Biochemist: The target is a DUF779 domain-containing protein from Betaproteobacteria: MAIQRVVASDAALNLINDLKLRHGELIFHQSGGCCDGSAPMCFAAGEFMLGDADILLGEIGNVPFYMSKSQYEYWKHTQLIIDAIPGNGGMFSLERPSGLRFITRSRLFTDEELSDL

The starting minibinder is: GNEEVLAAYQKAHRNKDVDALAAIFQSQLRRVRDPSVSLKEAEATYKLLTKMLREAIATTEDPSNRHDYKVRLQFAERVFEAKKKQ

In silico complex, binder last:
Amino acid sequence: MAIQRVVASDAALNLINDLKLRHGELIFHQSGGCCDGSAPMCFAAGEFMLGDADILLGEIGNVPFYMSKSQYEYWKHTQLIIDAIPGNGGMFSLERPSGLRFITRSRLFTDEELSDL
Amino acid sequence: GNEEVLAAYQKAHRNKDVDALAAIFQSQLRRVRDPSVSLKEAEATYKLLTKMLREAIATTEDPSNRHDYKVRLQFAERVFEAKKKQ
Repeated sequence: MAIQRVVASDAALNLINDLKLRHGELIFHQSGGCCDGSAPMCFAAGEFMLGDADILLGEIGNVPFYMSKSQYEYWKHTQLIIDAIPGNGGMFSLERPSGLRFITRSRLFTDEELSDL
Repeated sequence: GNEEVLAAYQKAHRNKDVDALAAIFQSQLRRVRDPSVSLKEAEATYKLLTKMLREAIATTEDPSNRHDYKVRLQFAERVFEAKKKQ
């Protein structure tokens, strides 16, 4: 069974579905340095441009989730669990008007899971 | 034009109106990316956009906003590099 590097909570999936209805095709991207804070950001597909440093980590709610190389080095031993909680989303992130924000929760992969990656 | 964009930016910046700033930055980035906009016009738009973003980065006291502006500046650079290759 293939382990997924990124998954979403029910709350995040509900928000993703709402954003798809409002905006069409979406893309997630998580970027930033280790000390400046990082959060997943949700864009309409045409509002984001991939660069050479972007890695496709997986899909959540049938939306591709990309991560910068620097973030991948930080997170590569953990499963990302994307959740949605009350709060203000990032300035350019589509969920900001909803009063909800995407956040990244995580857990360490087990040794067996890491060997299967 | 650029004079009208700068005036709108200065108003939003003065008022600390983050949502207005975001809208300005997004509209200008769309213009840089727009295939109907010439490279010369896209470059002028890009130079003003990055100047405004660098000022927002330098002056904001909110670390979360500063992060978002820095990410947007990186995206603007990618968009303009792609434009030059068209």

Structural biologist: Every structure and outcome here is a computational prediction, not a measurement.

Biochemist: In the first round, is glutamate in place of the binder's Arg72 deleterious to binding?

Structural biologist: Yes, it is predicted to be. Arg72 rests against the target's Phe92, whereas the glutamate variant cannot be placed reliably, leaving the cause unclear. Arginine stays.

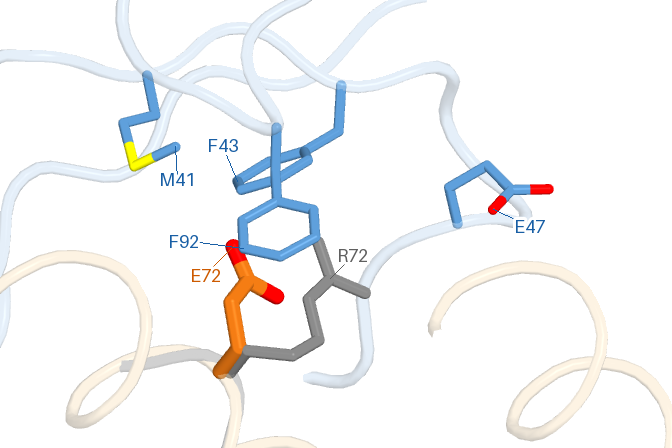
Glutamate (orange) in place of Arg72 (gray), overlaid on the earlier pose, with target Met41, Phe43, Glu47 and Phe92 in blue. Each close-up shows one of several predicted models, with close polar atoms joined by dashes; the text goes by what most predictions agree on, which may be fewer bonds.

Biochemist: Does leucine in place of Val18 at least match the best design so far?

Structural biologist: Yes, it roughly matches it in predicted binding. Both side chains touch the target's Met91, so the extra carbon seems to add little. Valine is kept.

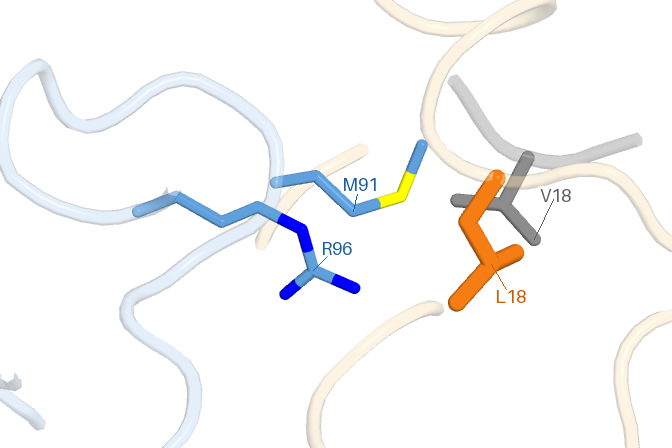
Leucine in place of Val18, with target Met91 and Arg96.

Biochemist: Is phenylalanine in place of Gln26 worth pursuing?

Structural biologist: No, it is expected to bind far worse. Gln26, on the binder's second helix, lies against target Phe92. The variant has no dependable pose; a bulky ring may fit poorly here.

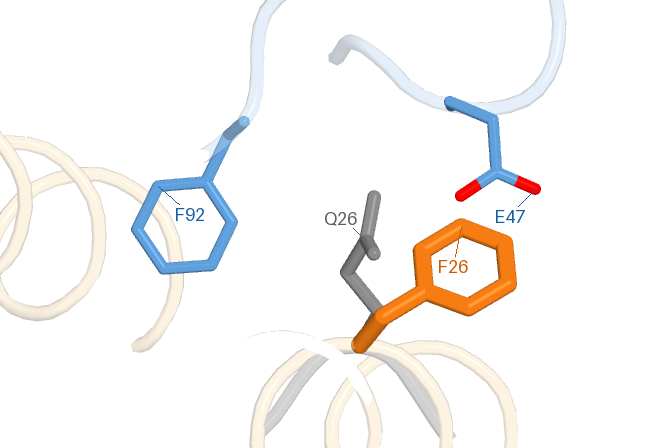
Phenylalanine in place of Gln26, overlaid on the earlier pose, with target Glu47 and Phe92.

Biochemist: Does glutamine in place of Val71 improve binding?

Structural biologist: Yes, predicted binding rises greatly. Valine, on the binder's fourth helix, only grazes target Ser31. Glutamine contacts Ser31 and Gly32 and hydrogen-bonds to the Gly32 backbone, so a longer, polar side chain seems to suit this target loop. The binder's His67 also gains a hydrogen bond to Ser31. The edit carries forward.

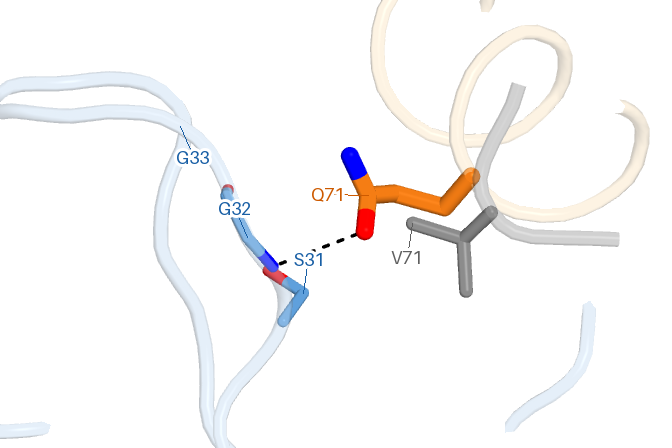
Glutamine in place of Val71, with target Ser31, Gly32 and Gly33.

Biochemist: How would you sort glutamate in place of Gln74: stronger, weaker or no change?

Structural biologist: Weaker, by prediction, so it is dropped. Neither residue touches the target consistently, but the binder's Gln71 loses its bond to target Gly32, suggesting an indirect effect.

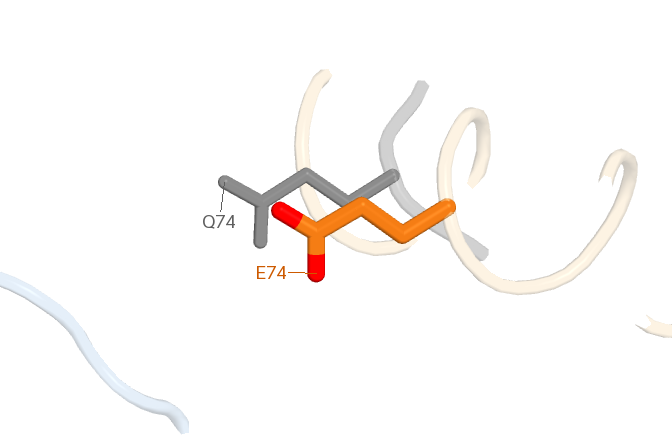
Glutamate in place of Gln74, with no target residue near enough to draw.

Biochemist: Is it harmful to combine glutamate in place of Arg33 with serine in place of Val79?

Structural biologist: Yes, modelled binding is far worse. Both original residues touch target Met49, and Arg33 hydrogen-bonds to the target's Gly46 backbone. No convincing pose emerges for the variant. Glutamate cannot donate that bond and serine offers less nonpolar surface, so either could be responsible. Neither is kept.

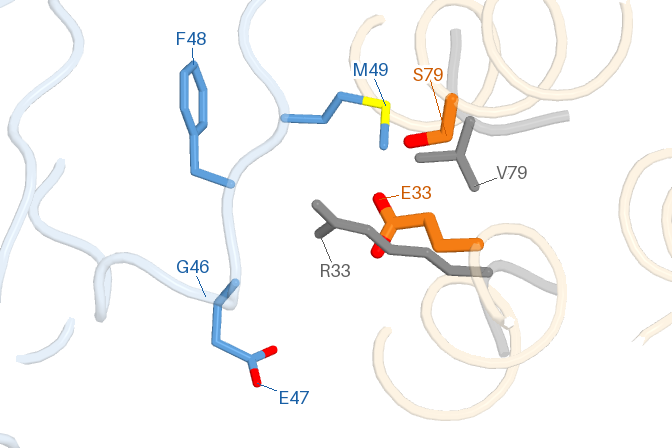
Glutamate in place of Arg33 and serine in place of Val79, with target Gly46 through Met49.

Biochemist: I need something at least as good as the best design so far. Does lysine in place of Arg33 qualify?

Structural biologist: No, it is predicted to fall far short. Lysine keeps the charge and the bond to target Gly46 but loses contact with Met49, while the binder's Gln71 loses its hold on target Ser31 and its bond to Gly32. Positive charge alone seems insufficient.

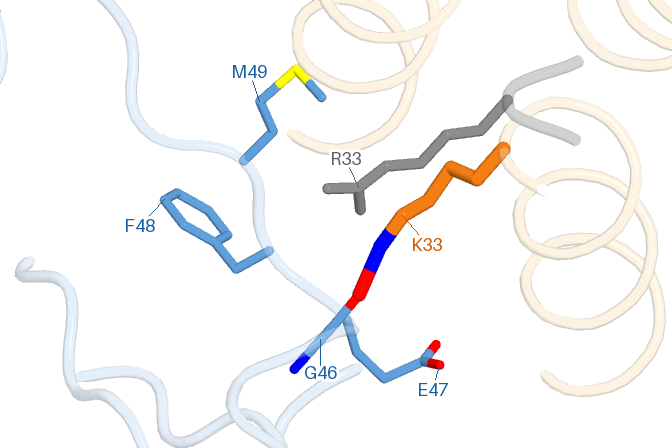
Lysine in place of Arg33, with target Gly46 through Met49.

Biochemist: Is aspartate in place of Arg72 worth taking further?

Structural biologist: Yes, it is predicted to bind far better, and it carries forward. Arginine touches only target Phe92; aspartate nestles against Gly90, Met91 and Phe92 and hydrogen-bonds to the backbone of the last two. Its short carboxylate probably suits that loop's NH groups. Glutamate may be too long, though it appears only before the Gln71 edit.

The pose also shifts: the binder's Gln26 gains a bond to the target's Met91 backbone, and binder Asp19 loses its salt bridge to target Arg96.

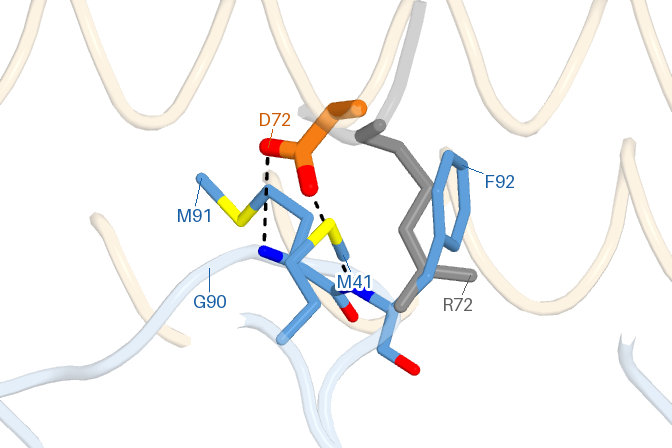
Aspartate in place of Arg72, with the old binder overlaid on the new pose, beside target Met41, Gly90, Met91 and Phe92.

Biochemist: Does tyrosine in place of Leu29 help?

Structural biologist: No, computed binding drops sharply. Tyrosine keeps leucine's contact with target Phe92 and adds a bond to its backbone, but contacts elsewhere with target Arg96, Ser38 and Gly90 are lost. Accommodating the ring may cost more than the bond returns.

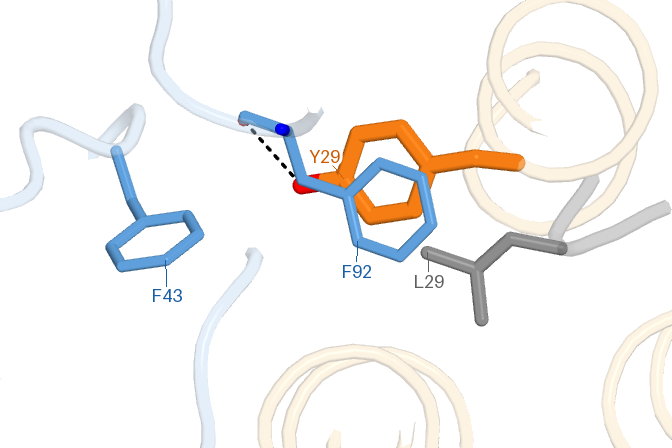
Tyrosine in place of Leu29, with target Phe43 and Phe92.

Biochemist: Stronger, weaker or unchanged: valine in place of Leu21, with alanine in place of Phe75?

Structural biologist: Much weaker, by prediction. The binder's Phe75 sits among target Phe43, Phe48 and Phe92, which alanine scarcely reaches. Valine loses Leu21's faint contact with target Met91. The missing ring is a plausible cause, but this round cannot separate the edits.

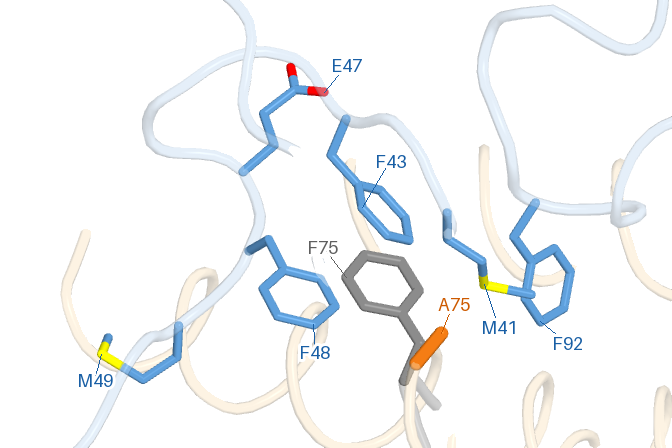
Alanine in place of Phe75, with target Phe43, Phe48 and Phe92.

Biochemist: Is methionine in place of Gln71, with tyrosine in place of Asp72, deleterious?

Structural biologist: Yes, expected binding falls. In the best design so far, Gln71 bonds to the backbone of target Ser31 and Ala39. Methionine retains only the contact with target Met41, tyrosine only that with Phe92, and the pose shifts. Losing backbone bonds at either position could explain it.

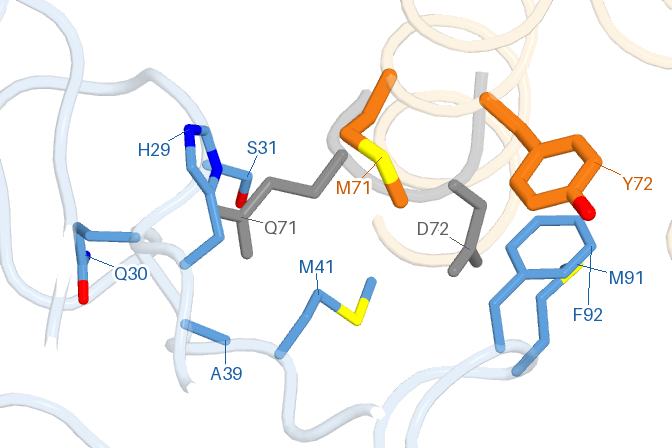
Methionine in place of Gln71 and tyrosine in place of Asp72, with target Ser31, Ala39, Met41, Met91 and Phe92.

Biochemist: Does methionine in place of Asp72, alone, hold level with the best design so far?

Structural biologist: No, its predicted binding falls far below. Methionine still touches target Phe92 but makes neither of aspartate's backbone bonds, which supports the idea that those bonds matter more than nonpolar bulk.

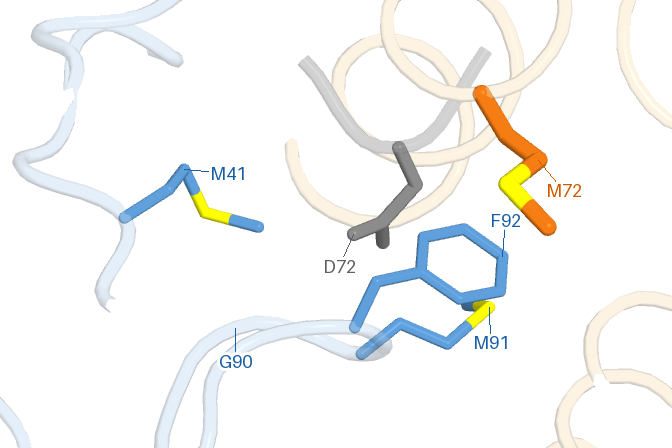
Methionine in place of Asp72, with target Met41, Gly90, Met91 and Phe92.

Biochemist: Does tyrosine in place of Gln26 deserve pursuing?

Structural biologist: No, it is modelled to bind worse. Glutamine bonds to the target's Met91 backbone and leans on Phe92; tyrosine loses the bond and only brushes Phe92. As with phenylalanine, a ring seems a poor substitute for the slender amide.

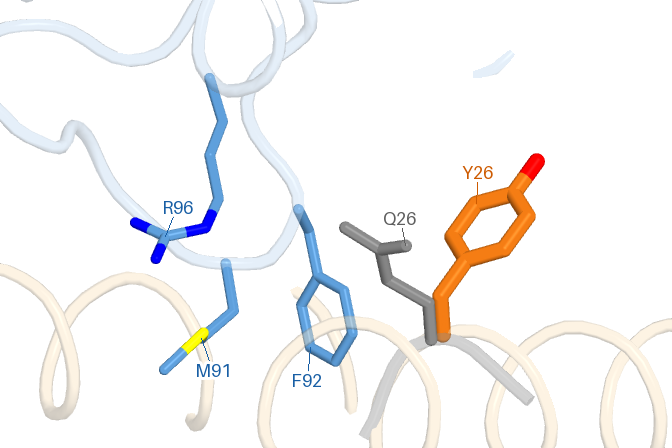
Tyrosine in place of Gln26, with target Met91, Phe92 and Arg96.

Biochemist: Does glutamate in place of Val18 strengthen binding?

Structural biologist: No, predicted binding stays about the same. Valine skims target Asn88, Met91 and Arg96, while glutamate forms a salt bridge with Arg96. The cost of shedding water may cancel that attraction. Valine stays.

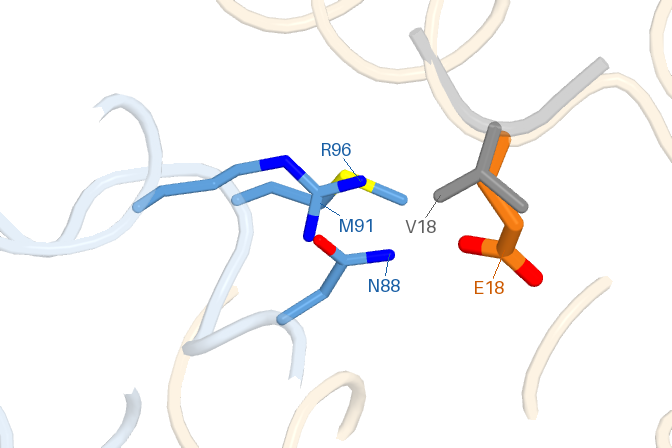
Glutamate in place of Val18, with target Asn88, Met91 and Arg96.

Biochemist: Which bin takes histidine in place of Gln71: stronger, weaker or no change?

Structural biologist: Far weaker, in the prediction. Glutamine bonds to target Ser31 and Ala39 and touches Met41; the histidine variant has no trustworthy placement. Its rigid ring perhaps cannot reproduce glutamine's reach and bonding geometry.

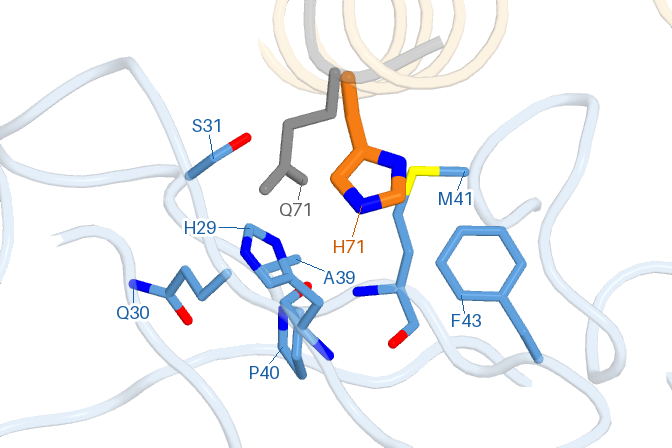
Histidine in place of Gln71, overlaid on the earlier pose, with target Ser31, Ala39 and Met41.

Biochemist: Does binding suffer with glycine in place of Leu29 and proline in place of Arg33?

Structural biologist: Yes, the predicted loss is large. Glycine gives up leucine's contact with target Phe92 and hardly reaches Glu47. Proline meets target Met49, whereas arginine by now only grazes Glu47. The pose moves, and binder Gln71 loses its bond to target Ser31. Both replacements tend to destabilize helices, so either may disturb the second helix.

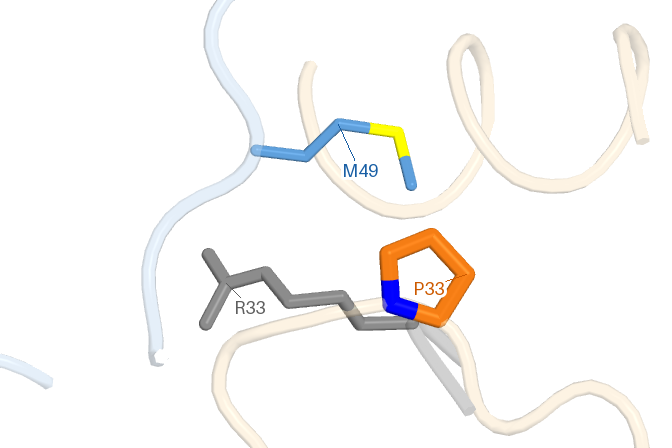
Proline in place of Arg33, with the old binder overlaid on the new pose, beside target Met49.

Biochemist: Does isoleucine in place of Phe25, with tyrosine in place of Phe75, clear the bar set by the best design so far?

Structural biologist: Yes, it is predicted to surpass it, and both edits are kept. Isoleucine preserves the contacts with target Met91 and Phe92. Tyrosine stays among target Phe43, Phe48 and Phe92, and also touches Glu47 and bonds to its backbone. That bond may help, but neither edit can be credited alone.

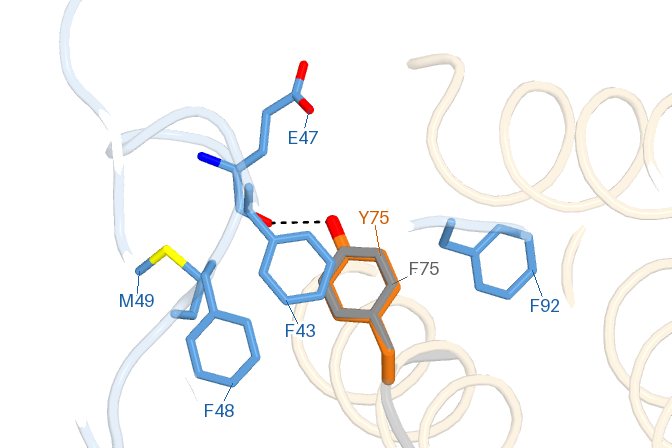
Tyrosine in place of Phe75, with target Phe43, Glu47, Phe48 and Phe92.

Biochemist: Which design is best overall?

Structural biologist: That one, carrying Ile25, Gln71, Asp72 and Tyr75. It is predicted to bind far better than the start, with a confidently modelled interface: GNEEVLAAYQKAHRNKDVDALAAIIQSQLRRVRDPSVSLKEAEATYKLLTKMLREAIATTEDPSNRHDYKQDLQYAERVFEAKKKQ

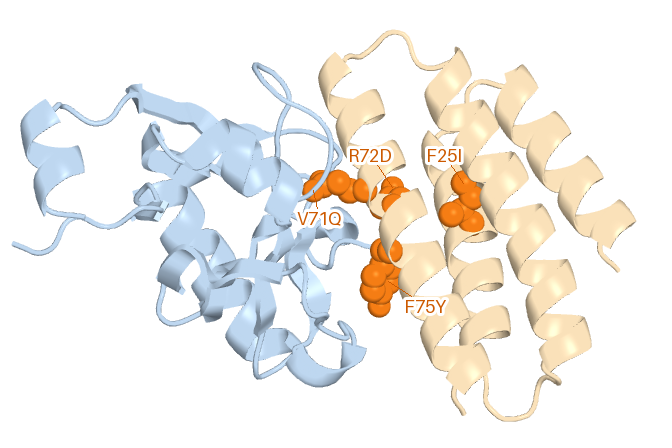
The final complex, with the target pale blue, the binder pale orange and side chains that differ from the start as orange spheres.

Biochemist: What does this target want from a binder?

Structural biologist: The predictions favor polar side chains sized to reach its loop backbones: binder Gln71 for target Ser31 and Ala39, binder Asp72 for target Met91 and Phe92, and binder Gln26 for target Met91. They also favor nonpolar cover for its phenylalanines, with an aromatic ring at binder position 75, leucine at 29 and a hydrophobic residue at 25, though the evidence for 25 and 75 comes from paired edits.

On the binder, they argue against aromatic rings at 26, tyrosine at 29, histidine at 71, glutamate or methionine at 72, glutamate at 74, replacing Arg33, and helix breakers in the second helix. Position 18 tolerates change without predicted benefit, and an added hydrogen bond or salt bridge is no guarantee of improvement.